Biochemist: A helix glutamate ringed by antibody loops marks this site on the RCK N-terminal domain of YjbQ, a putative Na(+)/H(+) antiporter from Bacillus subtilis.

Target: KKTITFIGANQMTLPVTLELPEEEYDVRVVHVYQENAEEKLSESVFAVETISDYEHETLESLGIFETDILVVATGNEDMNADIALLAKDKGTERVIASVGSPEHEAALKEQGISIFSIL

Starting Fv: VH: QVQLVQSGAEVKKPGASVKVSCKASGYLIEEDRVNWMRQAPGQGLEWMGWIFELFGITTYADKFQGRVTFTLDTSISTAYMELSRLRSDDTAVYYCARGAVITDYSYVFDIWGQGTLVTVSS VL: DVVMTQSPLSLPVTLGQPASISCRSSQSLVSRYGKYQYHWYLQKPGQSPQLLIYELENRFSGVPDRFSGSGSGTDFTLKISRVEAEDVGVYYCMQNDKGRYTFGQGTKLEIK

Co-folded model of the target and the binder:
């Protein structure tokens, strides 16, 4: 099975996680608790891991970067770019990040990171 | 305006392969799923699978596993479906469709290509 | 695979009269959010299919209110309260099993 890890549980990531065939994909979703996300998560029947923060040490200790595909969509563009670049440095094969600014897009694309459109 | 435009009709012999193209305009083709369906003459719709290029993932319907391959070229906004080892019962109109989320909960096929007739005959 | 069985397969209707199309799934499909994963498409003559109803009962943008969907468990119905000439075509139910889809056989609606 191919492994996919989502950082962020929101309107950009959750629909994707719901329509991934379980016989083909192992899906992991992590998030830092936020008031709006609680409403959506309380309506969900799938497991989402609540973590303390998105600090590099926390993510690394949880094995977040040990995945075939990593999707970074925390709701903070600077944080998404930072985590995505770290993931590439850690050897994650496919990284997707939610960013919208031209400078983030350019920096991430230079490193082979795919952009998840915000618009 | 969002649009999917497919390549023209094809005639193939049994045992050959066919590659149908699906060009998107009005959106980034890699950011939504591209679904492939077919419809044999006088018959119903049949889902063949999808490609989700943003994530580098594909899913094929069991019936087509091993015979169909989906690819996508983002530089020309074009998705491809290639079906190999063609048989006469592969004669059908082949459709691409965008899989888009209308709510937080479901992908639906909201934009369809015009269809591509593939005829397989000896 | 999930099997979708549609009835009737041919539905001649007098203009202005109601029409009803049934679909049965071999298994109940409710999303993790409690939403039925059943949808309806219409393919008008010479056209590609178009979405009519999603998640059992919700009309897609631009779909007239004479179309309605309902059902429970594995049995689902599309109703047209008053058939108009533009409603001619083939109606397909579709189910979504966590990203794998299955269509019914289609119901051809004709004005008699």
């Amino acid at each position: 099975k191919k492994t996919i890890t989502f950082i962020g549980a929101n309107q950009m990531t959750l629909p994707v996680t719901l329509e991934l065939p379980e016989e083909e994909y192992d899906v992991r979703v992590v998030h830092v608790y936020q008031e709006n996300a609680e409403e959506k998560l309380s309506e969900s029947v799938f497991a989402v891991e609540t973590i303390s923060d998105y600090e590099h040490e926390t993510l690394e200790s949880l094995g977040i970067f040990e995945t075939d595909i990593l999707v970074v969509a925390t709701g903070n563009e600077d944080m998404n770019a930072d985590i995505a670049l770290l993931a590439k440095d850690k050897g994650t094969e496919r990284v997707i990040a939610s960013v919208g600014s031209p400078e983030h897009e350019a920096a991430l694309k230079e490193q082979g990171i795919s952009i998840f459109s915000i618009l | 305006q969002v649009q999917l435009v497919q390549s023209g009709a094809e005639v193939k012999k049994p045992g050959a392969s066919v590659k149908v193209s699906c060009k998107a305009s009005g959106y980034l083709i890699e950011e939504d799923r591209v679904n492939w369906m077919r419809q044999a003459p006088g018959q119903g719709l049949e889902w063949m699978g999808w490609i989700f290029e943003l994530f580098g993932i594909t899913t094929y319907a069991d019936k087509f596993q091993g015979r169909v391959t989906f690819t996508l070229d983002t530089s020309i906004s074009t998705a491809y479906m290639e079906l190999s080892r063609l048989r006469s019962d592969d004669t059908a109109v082949y459709y691409c469709a965008r899989g888009a989320v209308i709510t937080d909960y479901s992908y639906v096929f909201d934009i369809w290509g015009q269809g591509t007739l593939v005829t397989v005959s000896s | 695979d999930v099997v979708m069985t549609q009835s009737p397969l041919s539905l001649p209707v007098t203009l202005g009269q109601p029409a009803s199309i049934s679909c049965r799934s071999s298994q109940s499909l409710v999303s993790r959010y409690g939403k039925y994963q059943y949808h309806w498409y219409l393919q008008k003559p010479g056209q590609s299919p178009q979405l009519l109803i999603y998640e059992l009962e919700n009309r897609f943008s631009g779909v007239p209110d004479r179309f309605s969907g309902s059902g429970s468990g594995t049995d689902f119905t599309l109703k047209i309260s008053r058939v108009e000439a533009e409603d001619v075509g083939v109606y397909y139910c579709m189910q979504n099993d966590k990203g794998r889809y299955t269509f019914g056989q289609g119901t051809k609606l004709e004005i008699k």

Structural biologist: That is target E19, numbering each chain sequentially rather than by antibody convention. Every structure and binding verdict here comes from computation, not experiment.

Biochemist: Could light-chain K to R at position 98 give a tighter hold?

Structural biologist: No, the predicted hold stays similar. Either side chain forms a salt bridge with target E22, suggesting the charges are interchangeable. The start remains the parent, our best design so far.

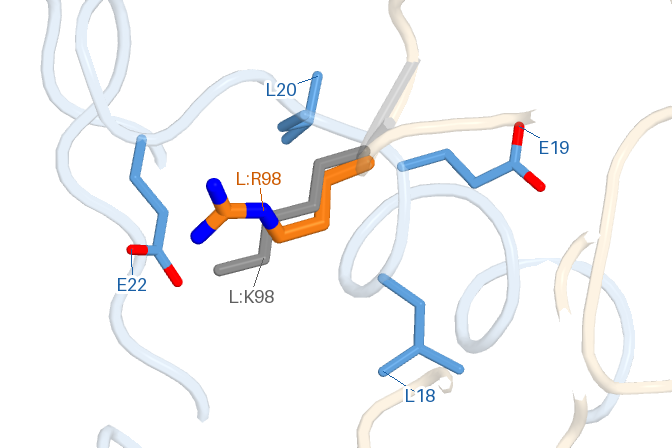
Light-chain K (gray) to R (orange) at position 98, with target L18, E19, L20 and E22 (blue). Dashes in these pictures mark polar contacts in a single prediction; the text goes by what most predictions agree on, which may be fewer bonds.

Biochemist: Should I expect heavy-chain F to M at position 55 to boost binding?

Structural biologist: Yes, a boost is predicted. In CDR-H2, phenylalanine touches target F6, V16 and V71, whereas methionine meets I4 and F6. Its flexibility may suit this hydrophobic patch. This becomes the parent.

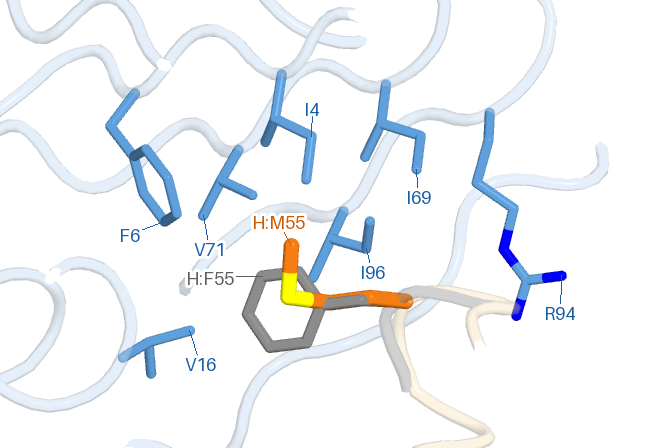
Heavy-chain F to M at position 55, with target I4, F6, V16 and V71.

Biochemist: Would heavy-chain E to Y at position 31 and Y to N at 107, plus light-chain K to R at 98, be a gain or a loss?

Structural biologist: Neither, as modelled, so the parent stays. Heavy-chain Y31 gains a hydrogen bond to target I115's backbone, while N107 loses the backbone hydrogen bond to target E19, perhaps cancelling out. The bridge to target E22 persists.

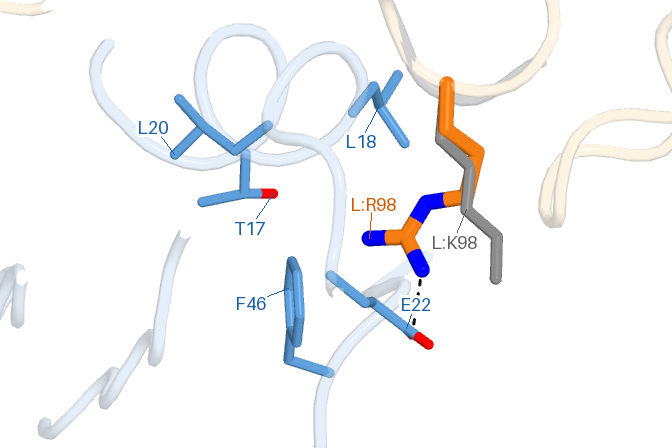
Light-chain K to R at position 98, with target L18, E22 and F46.

Biochemist: Could heavy-chain D to H at position 104 tighten the hold?

Structural biologist: No, the computed hold is similar. Both residues merely graze target Q11 and P15 from CDR-H3, so probably contribute little. The parent stands.

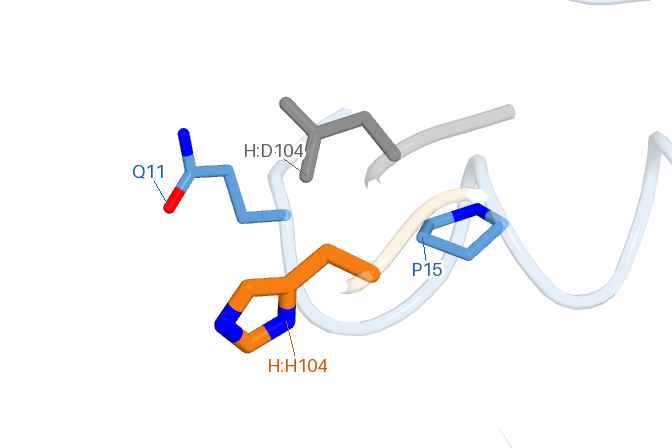
Heavy-chain D to H at position 104, with target Q11 and P15.

Biochemist: Should I expect a boost from heavy-chain E to D at position 31 and I to L at 57, with light-chain K to R at 98?

Structural biologist: No, expect a steep decline; none is kept. Their own contacts change little, but heavy-chain E53 and L54 lose backbone hydrogen bonds to target R94, as does heavy-chain T58 to target Y25. CDR-H2 may be displaced, though no single mutation can be blamed.

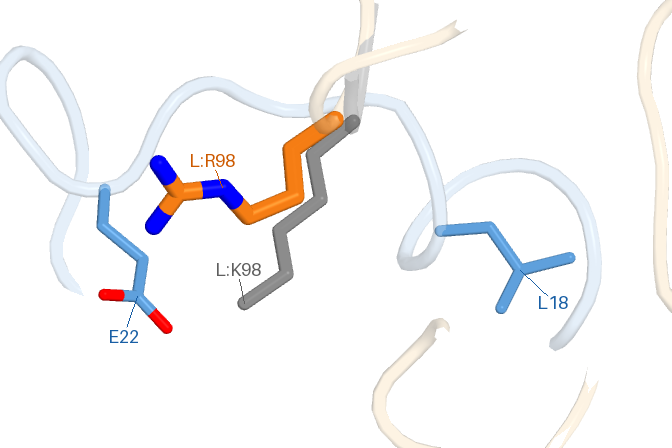
Light-chain K to R at position 98, with target L18 and E22.

Biochemist: Would heavy-chain E to Y at position 53 be a gain or a loss?

Structural biologist: A predicted loss, so glutamate stays. The backbone hydrogen bond to target R94 survives, and the contacts don't explain the decline.

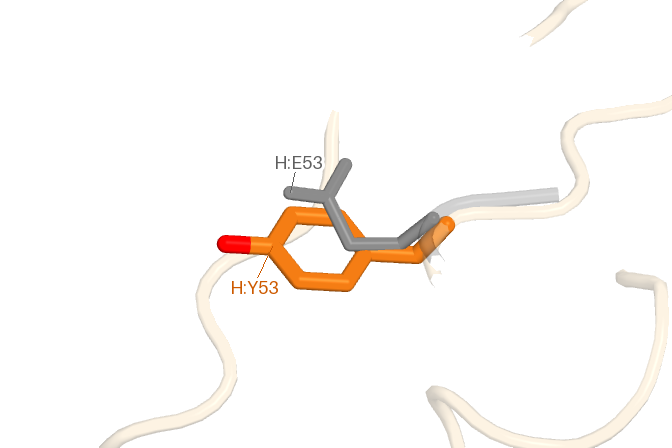
Heavy-chain E to Y at position 53, with no target residue near enough to draw.

Biochemist: Could heavy-chain F to Y at position 52, D to E at 104 and Y to L at 107 tighten the hold?

Structural biologist: No, the modelled hold stays similar, and the parent is unchanged. Heavy-chain E104 forms a salt bridge with target K40 but approaches the like-charged E43. Heavy-chain Y52 eases off target V16, while L107 keeps its contacts with target E19. These effects may offset.

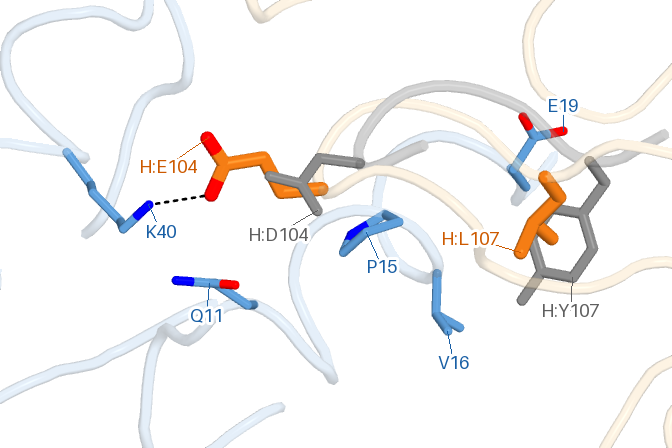
Heavy-chain D to E at position 104 and Y to L at 107, with target Q11, E19 and K40.

Biochemist: Should light-chain K to R at position 98, alone on this parent, boost binding?

Structural biologist: No, expect no change. Arginine reproduces lysine's contact and salt bridge with target E22, and lysine stays.

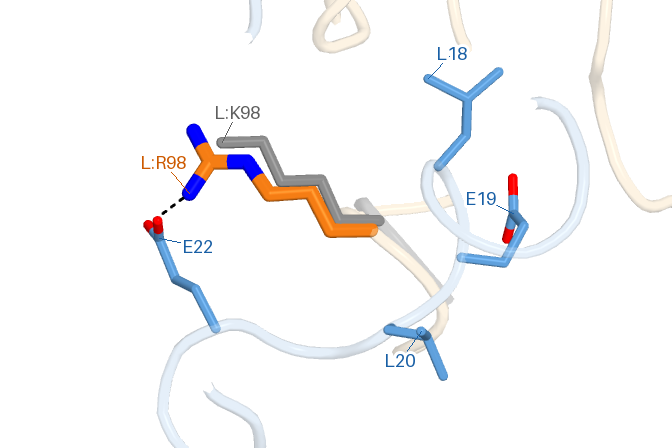
Light-chain K to R at position 98, with target L18, E19, L20 and E22.

Biochemist: Would light-chain Y to F at position 33 be a gain or a loss?

Structural biologist: Neither is predicted. This CDR-L1 ring still rests against target L18 and adds L14 and S44, so the hydroxyl seems dispensable. The parent stands.

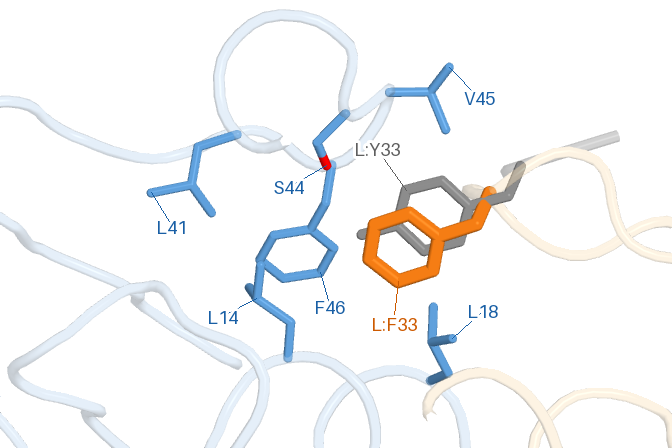
Light-chain Y to F at position 33, with target L14, L18 and S44.

Biochemist: Could heavy-chain R to F at position 33 give a tighter hold?

Structural biologist: Yes, a tighter predicted hold, and a new parent. This CDR-H1 residue gives up a hydrogen bond to target E19's backbone but still lies against E19. Heavy-chain E31 now engages target F116 and S117, and heavy-chain M55 reaches target V71, so the ring may help its neighbours settle.

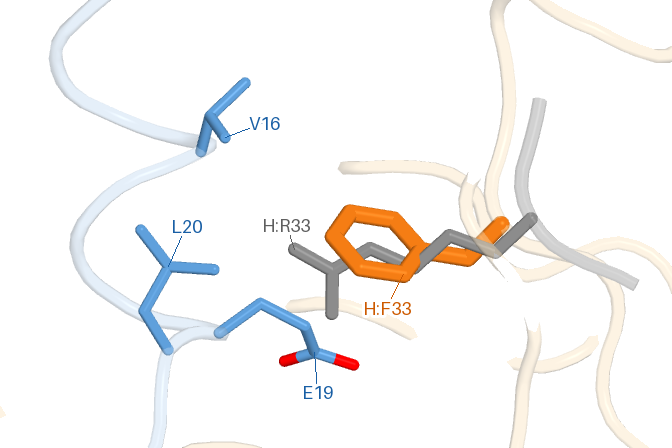
Heavy-chain R to F at position 33, with target V16, E19 and L20.

Biochemist: Should I expect a boost from heavy-chain T to I at position 59 and Y to F at 107, plus light-chain G to K at 99?

Structural biologist: No, expect a large decline; all are dropped. The modelled complex is too uncertain to give new contacts. In the parent, heavy-chain T59 hydrogen-bonds to target E24, heavy-chain Y107 covers target P15, V16 and E19, and light-chain G99 skims target L18 and E19. Losing that bond or crowding the glycine's space could hurt, but this round can't separate the causes.

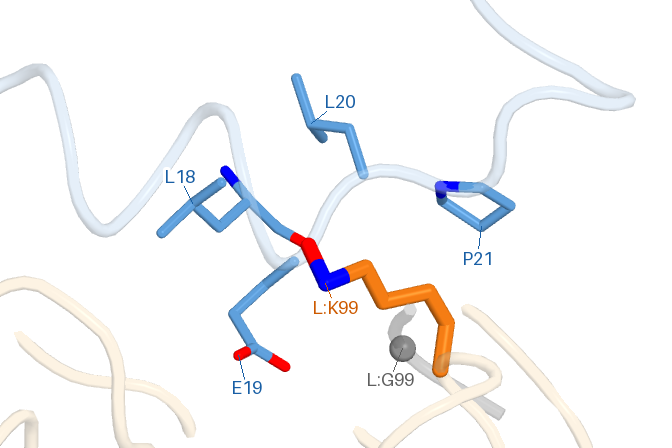
Light-chain G to K at position 99, with target L18, E19, L20 and P21.

Biochemist: Would heavy-chain I to L at position 102 and T to G at 103, with light-chain Y to I at 33, be a gain or a loss?

Structural biologist: A slight predicted gain, and all carry forward. Light-chain position 33 trades target L18 and S44 for F46. Neither heavy-chain position touches the target steadily, before or after, but nearby Y105 now nestles against target L14, P15 and L18. That hydrophobic contact may be the benefit, though no mutation earns individual credit.

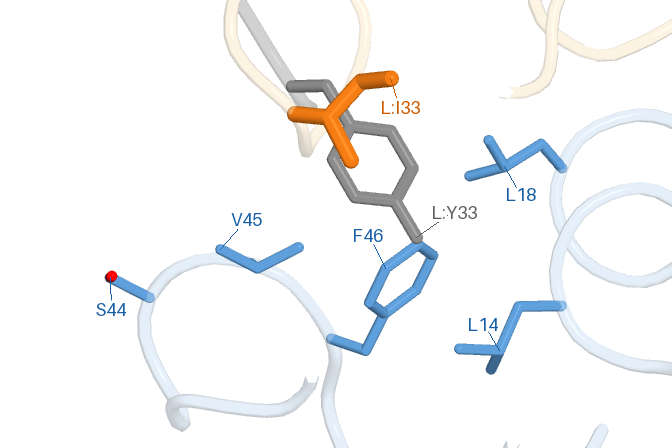
Light-chain Y to I at position 33, with target L18, S44 and F46.

Biochemist: Could heavy-chain M back to F at position 55 tighten the hold?

Structural biologist: No, the computed hold stays similar. Methionine now touches target I4, I69 and V71; phenylalanine meets F6, V16 and V71, with a backbone hydrogen bond to R94. Methionine stays, but its earlier advantage apparently depends on its surroundings.

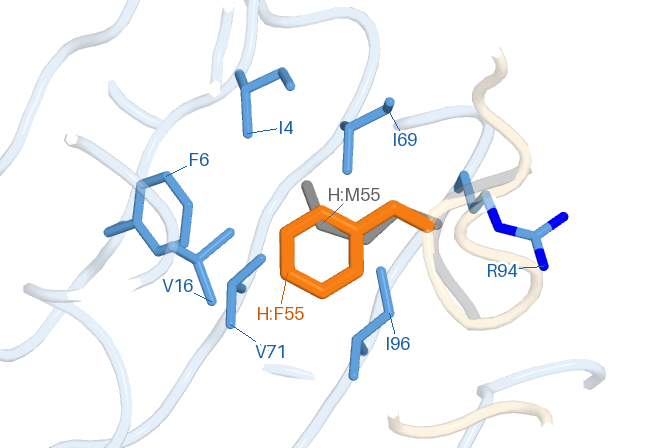
Heavy-chain M to F at position 55, with target I4, F6, V16, I69 and V71.

Biochemist: Should heavy-chain F back to R at position 33 boost binding?

Structural biologist: No, expect a decline. The hydrogen bond to target E19's backbone returns, but heavy-chain F52 and M55 lose contact with target V16 and V71, respectively. Phenylalanine again seems to support its neighbours, and it stays.

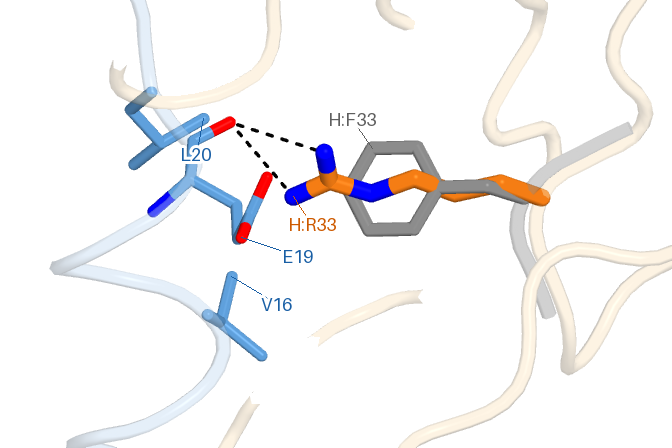
Heavy-chain F to R at position 33, with target V16, E19 and L20.

Biochemist: Which design comes out best?

Structural biologist: The one with heavy-chain F33, M55, L102 and G103 and light-chain I33, predicted to bind far better than the start: VH: QVQLVQSGAEVKKPGASVKVSCKASGYLIEEDFVNWMRQAPGQGLEWMGWIFELMGITTYADKFQGRVTFTLDTSISTAYMELSRLRSDDTAVYYCARGAVLGDYSYVFDIWGQGTLVTVSS VL: DVVMTQSPLSLPVTLGQPASISCRSSQSLVSRIGKYQYHWYLQKPGQSPQLLIYELENRFSGVPDRFSGSGSGTDFTLKISRVEAEDVGVYYCMQNDKGRYTFGQGTKLEIK

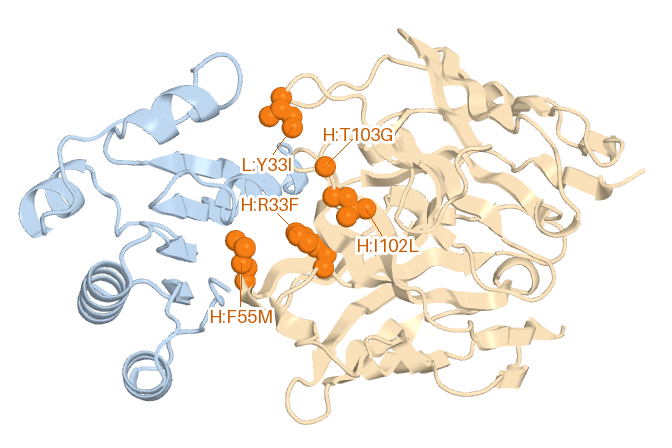
The final complex, with the target pale blue, the binder pale orange and mutated side chains as orange spheres.

Biochemist: So what does this target want?

Structural biologist: The predictions favor surrounding target E19 with hydrogen-bond donors, light-chain N96 and Y101, and with phenylalanine rather than arginine at heavy-chain 33. They favor hydrophobic side chains at heavy-chain 54 and 55 against the target's sheet, and heavy-chain Y105 and light-chain I33 around target F46. Positive charges at light-chain 98 and 100 complement target E22, E23 and E24.

They also favor preserving CDR-H2's backbone hydrogen bonds to target R94 and Y25. They argue against tyrosine at heavy-chain 53 and, with individual blame unresolved, against the combinations containing heavy-chain D31 and L57, or heavy-chain I59 and F107 with light-chain K99.